User: The target is a bacterial type II toxin-antitoxin mRNA interferase toxin of the RelE/StbE family.

Target sequence: MNYKLEFRNGIKKDFISVGKQEAIKIKKYLDKFALAFCNEYEKELLKSKKIKPLKGKFKGLYRIRLRTFRVIYEKKEDYLIILVLRIGHRKSVYR

Starting antibody Fv, numbered sequentially along each chain: VH: QVQLTESGPGLVAPSQSLSITCTVSGFSLKDSNVHWVRQPPGKGLEWLVVIYTSGAEVYNSALKSRLSISKDNSKSQVFLKMNSLQTDDTAMYYCARFLELYYWGQGTTLTVSS VL: DIELTQSPATLSVTPGDSVSLSCRASQSVDEDVHWYQQKSHESPRLLIKYPTMQTSGIPSRFSGSGSGTDFTLSINSVETEDFGMYFCQQDEDFEPTFGGGTKLEIK

Co-folded model of the target and the binder:
Amino acid sequence: MNYKLEFRNGIKKDFISVGKQEAIKIKKYLDKFALAFCNEYEKELLKSKKIKPLKGKFKGLYRIRLRTFRVIYEKKEDYLIILVLRIGHRKSVYR
Amino acid sequence: QVQLTESGPGLVAPSQSLSITCTVSGFSLKDSNVHWVRQPPGKGLEWLVVIYTSGAEVYNSALKSRLSISKDNSKSQVFLKMNSLQTDDTAMYYCARFLELYYWGQGTTLTVSS
Amino acid sequence: DIELTQSPATLSVTPGDSVSLSCRASQSVDEDVHWYQQKSHESPRLLIKYPTMQTSGIPSRFSGSGSGTDFTLSINSVETEDFGMYFCQQDEDFEPTFGGGTKLEIK
Repeated sequence: MNYKLEFRNGIKKDFISVGKQEAIKIKKYLDKFALAFCNEYEKELLKSKKIKPLKGKFKGLYRIRLRTFRVIYEKKEDYLIILVLRIGHRKSVYR
Repeated sequence: QVQLTESGPGLVAPSQSLSITCTVSGFSLKDSNVHWVRQPPGKGLEWLVVIYTSGAEVYNSALKSRLSISKDNSKSQVFLKMNSLQTDDTAMYYCARFLELYYWGQGTTLTVSS
Repeated sequence: DIELTQSPATLSVTPGDSVSLSCRASQSVDEDVHWYQQKSHESPRLLIKYPTMQTSGIPSRFSGSGSGTDFTLSINSVETEDFGMYFCQQDEDFEPTFGGGTKLEIK
């Protein structure tokens, strides 16, 4: 299994809003997240609530908990893609 | 019945290379990431490298120039190679899974001595 | 690299004592910390994952707490089988690092 990391058009605005130093750390984390992603790892991340499935208007999406930040992604299983949709602080990312 | 078993040369001369094998059973290397960790005698644990299910490799930055990792999914084996061995590379070498069911092999001792 | 500092380095106790072992991270590791026990001549054994989640078969006298940078492993009423080394480990950034360990020994 080899998931590729992809980003939604316009994600650059999210990276700018979190600041340069944090954006570098978040991008590095996401690159490694996609490389490590497998069924066993996903199950562990769900148990620890490092990731969780979202509900309501975000149904079908997941969020990663990353210190004070959140990353919202779609797992495109048929294409083996982790599509990042939003990056932001906890209170603002669900907007 | 997940098992990881390390095998290696035991004793190696300085400046030579280490080659050790981790043989796994009870899970597929297509589904799990595998790590190498070492422990010098009487000391703590030092993470060395991971090979992901994709085949991608991430190394401890301090040792990256001397390490390589590979795997053979069909043989259920992971291979660690370390070049330019010195006496301070003497350690127990473990392969391990850190994820949902944390499993460690029994380890294999490497002694680097002339 | 994220450094983990464990204290004390050695803890000498009598069976029946209760103890706390400290692990401090050089930067926030969220809740991505795990605790291992290693007895003499054995591989490490996972005790607790994600500060508070006991693994199967671990006695209830072991508990963990913490988040961010400060983490604690507590052993309520130490038993003779508990003597050995204890390590904390983080994997928040996918490059695991271990603390230097705390040796729990009989007084």

All structures and binding effects here are computed predictions, not experimental findings.

How would you describe the impact of light-chain E95R on binding?

Expert: Negative, the predictions suggest. E95 in CDR-L3 forms a salt bridge with target K32, and the mutant has no reliable pose. Arginine probably turns that attraction into repulsion.

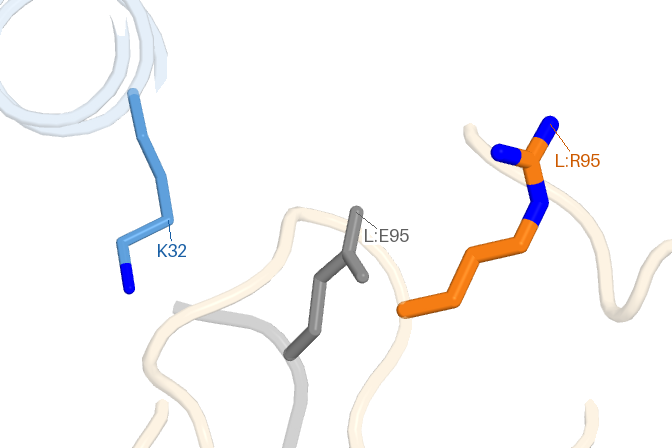
Light-chain E95R beside target K32, with the old side chain gray, the new one orange and the target blue. Dashes in these pictures mark polar contacts in a single prediction; a bond that most other predictions lack is treated as absent in the text.

User: Would light-chain E92L be preferred over the incumbent, the best design so far?

Expert: Yes, it is predicted to bind better and becomes the incumbent. This CDR-L3 position trades a salt bridge with target R67 for packing against target L66, while light-chain Q27 and S28 gain hydrogen bonds to R67. The site seems to favor hydrophobic contact.

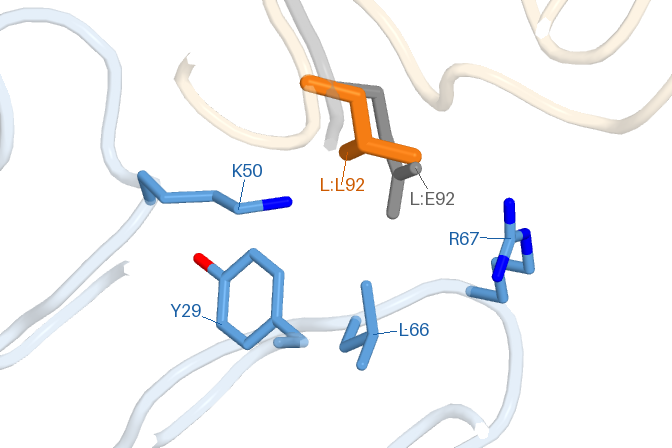
Light-chain E92L with target Y29, K50, L66 and R67.

User: Do heavy-chain E100P and light-chain L92F make the binder stick better?

Expert: Yes, predicted binding improves, and both carry forward. In CDR-H3, E100 sits near the like-charged target E40, whereas proline drops the charge and rests against target E44. Light-chain F92 keeps target L66 and adds Y29. Either swap could contribute.

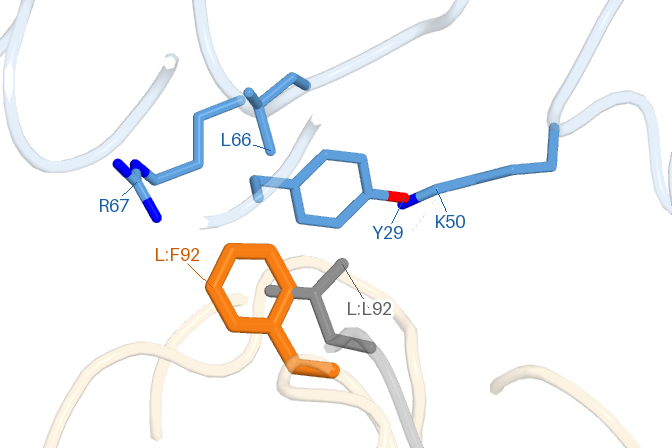
Light-chain L92F with target Y29, K50, L66 and R67.

User: Should I worry that heavy-chain T53I with light-chain F94V might wreck binding?

Expert: No, predicted binding is about level, so the incumbent stays. In CDR-H2, isoleucine keeps target C38 but loses threonine's hydrogen bond to target N2. Light-chain F94 touches target Y29, K32, F33 and A36; valine retains only K32. A new hydrogen bond from heavy-chain S32 to target E40 may partly compensate.

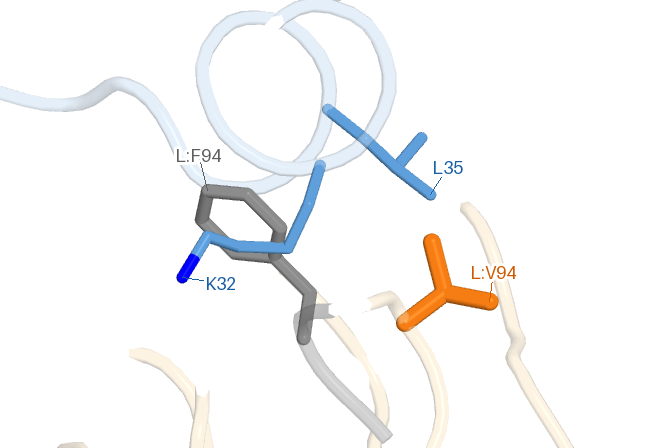
Light-chain F94V with target K32 and L35, the old binder laid onto the new pose.

User: Will the target be bound less tightly after heavy-chain D31Y?

Expert: No, about equally tightly in the prediction, and the swap is dropped. D31 in CDR-H1 only grazes target C38 and E40, and tyrosine merely brushes E40, so little seems at stake.

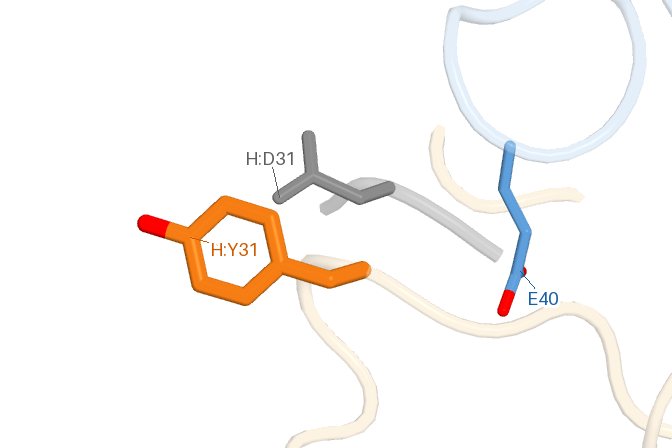
Heavy-chain D31Y beside target E40.

User: How does binding shift, if at all, with heavy-chain S54G and light-chain D30T?

Expert: It is predicted to shift downward. Heavy-chain G54 keeps a hydrogen bond to target N2, through its backbone, but loses serine's packing. In CDR-L1, threonine reduces the salt bridge with target K50 to a hydrogen bond and loses another to the target R67 backbone. Acid plausibly suits this basic patch, though neither swap is isolated.

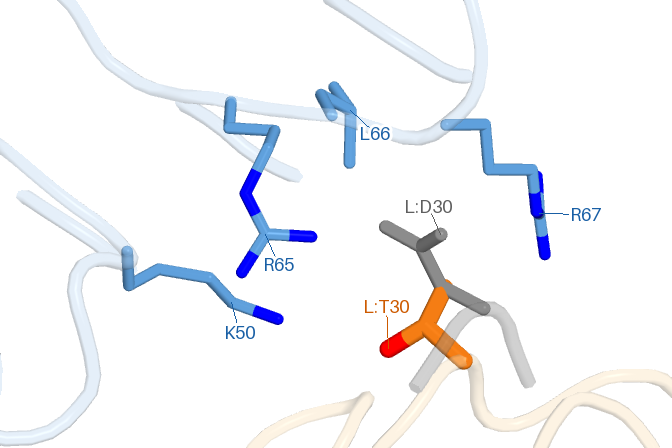
Light-chain D30T with target K50, R65, L66 and R67.

User: What is the impact of light-chain K49F?

Expert: Strongly negative, by the prediction. This framework lysine lies against target E44 and forms a salt bridge with it. Phenylalanine hardly reaches target E44 or K47, and losing the charge pair is the likely cost.

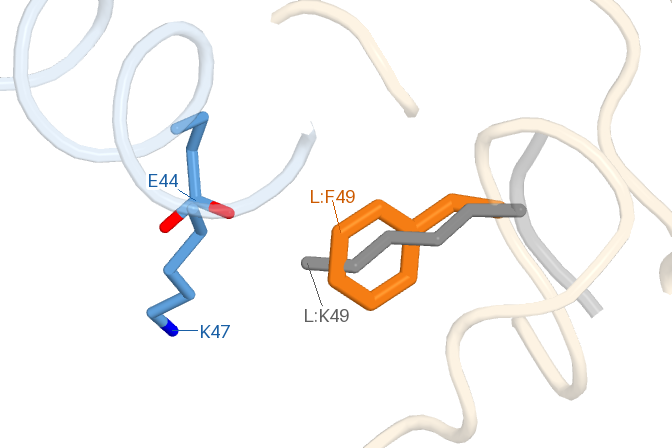
Light-chain K49F with target E44 and K47.

User: Would light-chain F92P be preferred over the incumbent?

Expert: No, the incumbent is predicted to bind far better. F92 packs against target Y29 and L66, while the mutant yields no dependable pose. Proline removes the aromatic ring and may distort the loop.

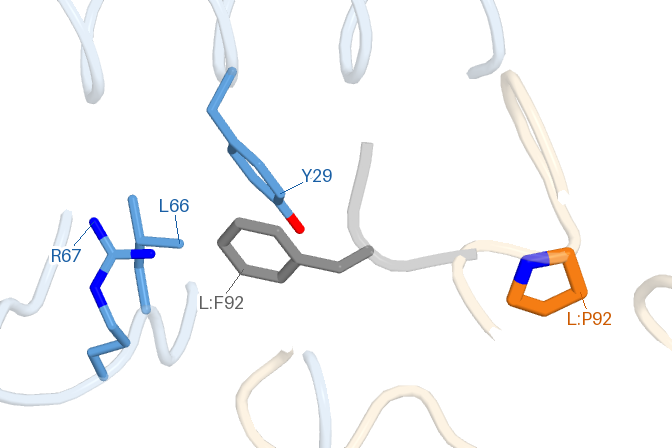
Light-chain F92P laid onto the earlier design's pose, with target Y29, L66 and R67.

User: Does light-chain F92L make the binder stick better?

Expert: No, predicted binding worsens. Leucine loses target L66 and only skims Y29. This reversal isolates the earlier L92F swap, suggesting that the larger ring spans both residues better.

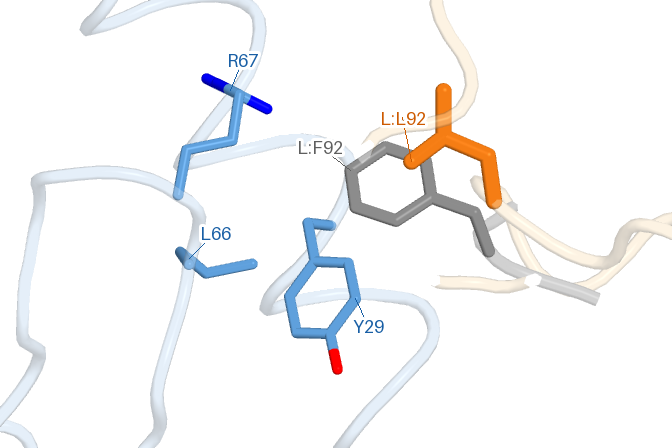
Light-chain F92L with target Y29, L66 and R67.

User: Should I worry about light-chain Y50G?

Expert: Yes, binding is predicted to worsen sharply. Y50 in CDR-L2 both packs against target S48 and hydrogen-bonds to it. Glycine has no side chain for either job, which may be why no convincing pose emerges.

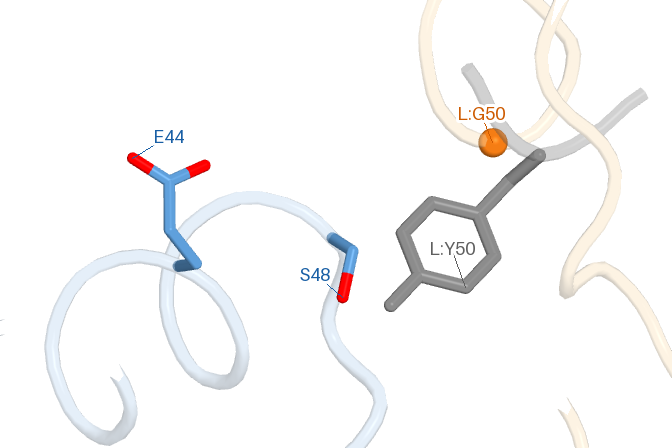
Light-chain Y50G with target E44 and S48.

User: Will the target be bound less tightly after heavy-chain F98G?

Expert: No, more tightly in the prediction, making this the incumbent. F98 in CDR-H3 leans on target E40, while glycine makes no lasting contact. Heavy-chain S32 and Y102 gain hydrogen bonds to target E40 and E44, respectively. Removing bulk may let neighbors settle, but these bonds also appear in a losing mutant, so they cannot fully explain the gain.

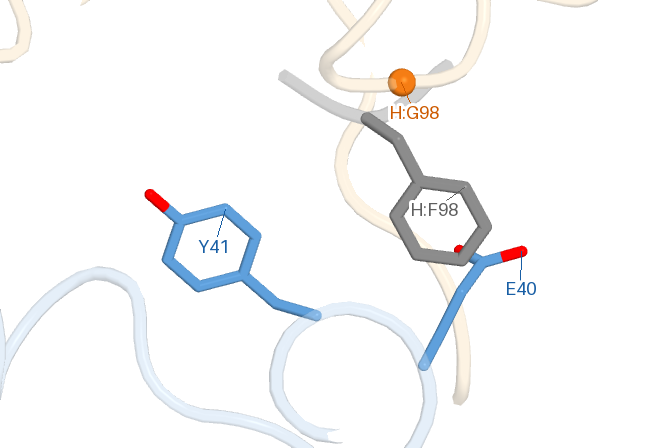
Heavy-chain F98G with target E40 and Y41.

User: How does binding shift with heavy-chain S54N?

Expert: Downward, according to the prediction. Both side chains sit against target N2, so the local contact offers no explanation. Farther away, light-chain F92 loses target L66 and R67, which may matter.

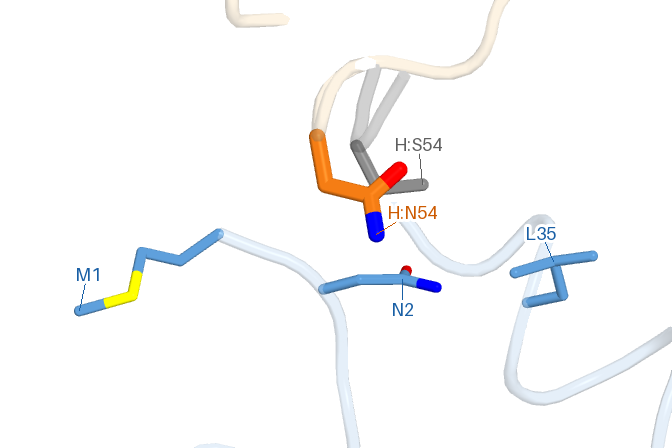
Heavy-chain S54N with target M1, N2 and L35.

User: How would you describe the impact of heavy-chain A56R and V58T with light-chain M53L and F94T?

Expert: Positive, the predictions suggest, and all four join the incumbent. In CDR-H2, R56 keeps alanine's contact with target L35 and adds a hydrogen bond to target N2, while T58 grazes L35 where valine had no steady contact. Light-chain position 53 moves from target K47 to S48, and light-chain T94 keeps only target K32 of the ring's broad contacts. Heavy-chain D31 also gains hydrogen bonds to target N39 and the E40 backbone. No single swap can take the credit.

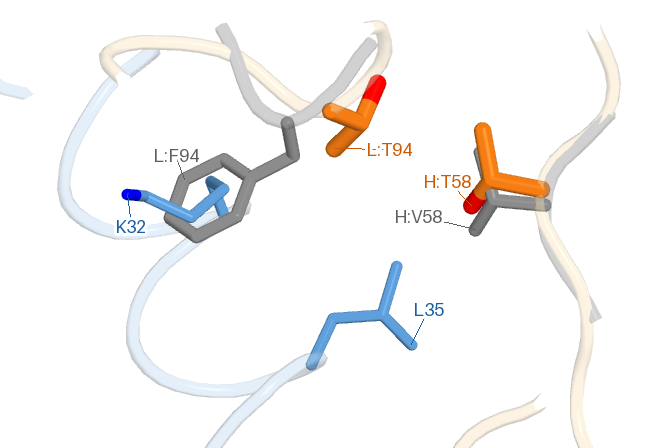
Light-chain F94T and heavy-chain V58T with target K32 and L35, the old binder laid onto the new pose.

User: Would heavy-chain L99I be preferred over the incumbent?

Expert: No, neither is predicted to bind better, so leucine stays. It only brushes target Y41 and E44, whereas isoleucine packs against Y41. Heavy-chain D31 loses its hold on target N39 and E40, perhaps cancelling that gain.

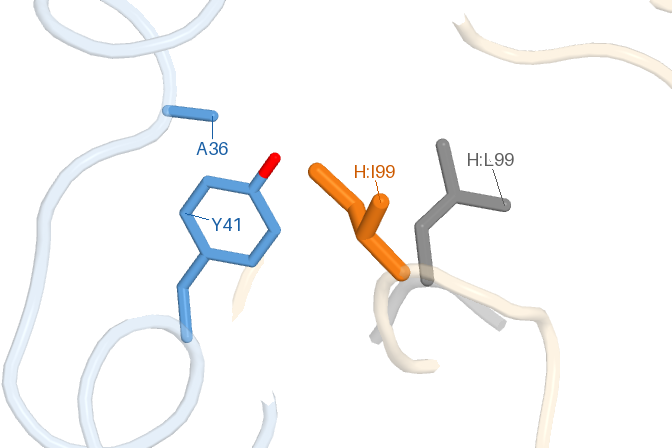
Heavy-chain L99I with target A36 and Y41.

User: Does heavy-chain L101M make the binder stick better?

Expert: No, predicted binding stays roughly where it was, and the incumbent stands. Neither residue at this CDR-H3 position steadily touches the target.

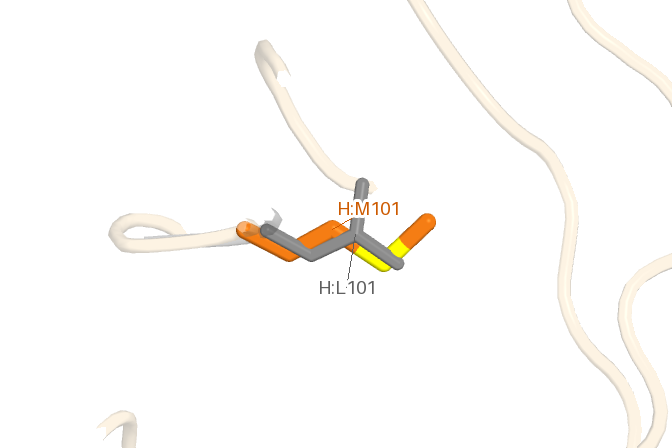
Heavy-chain L101M, with no target residue close enough to draw.

User: Should I worry about heavy-chain D31Y, Y52P and S54N with light-chain K49R?

Expert: Yes, predicted binding is far worse, with no trustworthy pose. In the incumbent, heavy-chain D31 holds target N39 and E40, heavy-chain Y52 covers target L35 and A36, heavy-chain S54 meets target N2, and light-chain K49 pairs with target E44. Proline may disrupt CDR-H2, and S54N already hurts alone, but the blame cannot be divided.

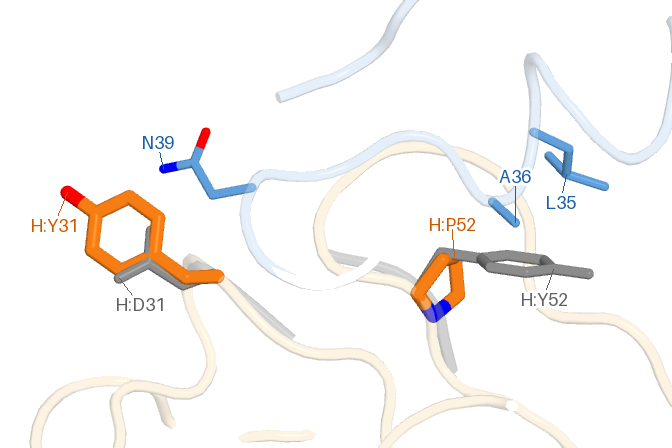
Heavy-chain D31Y and Y52P laid onto the earlier design's pose, with target L35, A36 and N39.

User: Which design is best overall, and what does this target want?

Expert: The best carries heavy-chain A56R, V58T, F98G and E100P with light-chain M53L, E92F and F94T. It is predicted to bind far better than the start, with a confidently modelled interface.

Final sequence: VH: QVQLTESGPGLVAPSQSLSITCTVSGFSLKDSNVHWVRQPPGKGLEWLVVIYTSGRETYNSALKSRLSISKDNSKSQVFLKMNSLQTDDTAMYYCARGLPLYYWGQGTTLTVSS VL: DIELTQSPATLSVTPGDSVSLSCRASQSVDEDVHWYQQKSHESPRLLIKYPTLQTSGIPSRFSGSGSGTDFTLSINSVETEDFGMYFCQQDFDTEPTFGGGTKLEIK

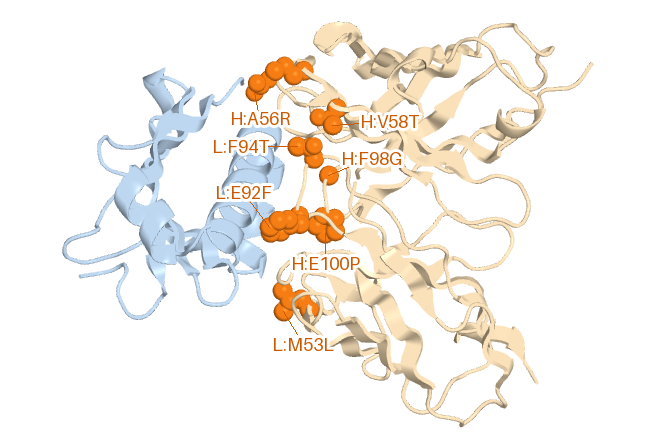
The final complex, with the target pale blue, the binder pale orange and side chains that differ from the start as orange spheres.

The predictions favor light-chain K49 opposite target E44, Y50 against target S48, and an aromatic ring at light-chain 92, which finally rests on target K25, K28 and Y29. They also favor light-chain acids facing the target's basic residues: E31 pairs with target R65, D32 with target K50, and D91 with target K32.

On the heavy chain, they favor glycine at 98 and serine at 54. The final pose also uses polar heavy-chain D31, S32 and R97 around target N39 and E40, and heavy-chain Y52 and R56 over target L35, though their individual contributions are unresolved. Heavy-chain 99 and 101 tolerate similar hydrophobic residues, and light-chain 94 need not be aromatic.

The predictions argue against arginine at light-chain 95, proline at light-chain 92, and stripping the charge from light-chain 49 or the side chain from light-chain 50.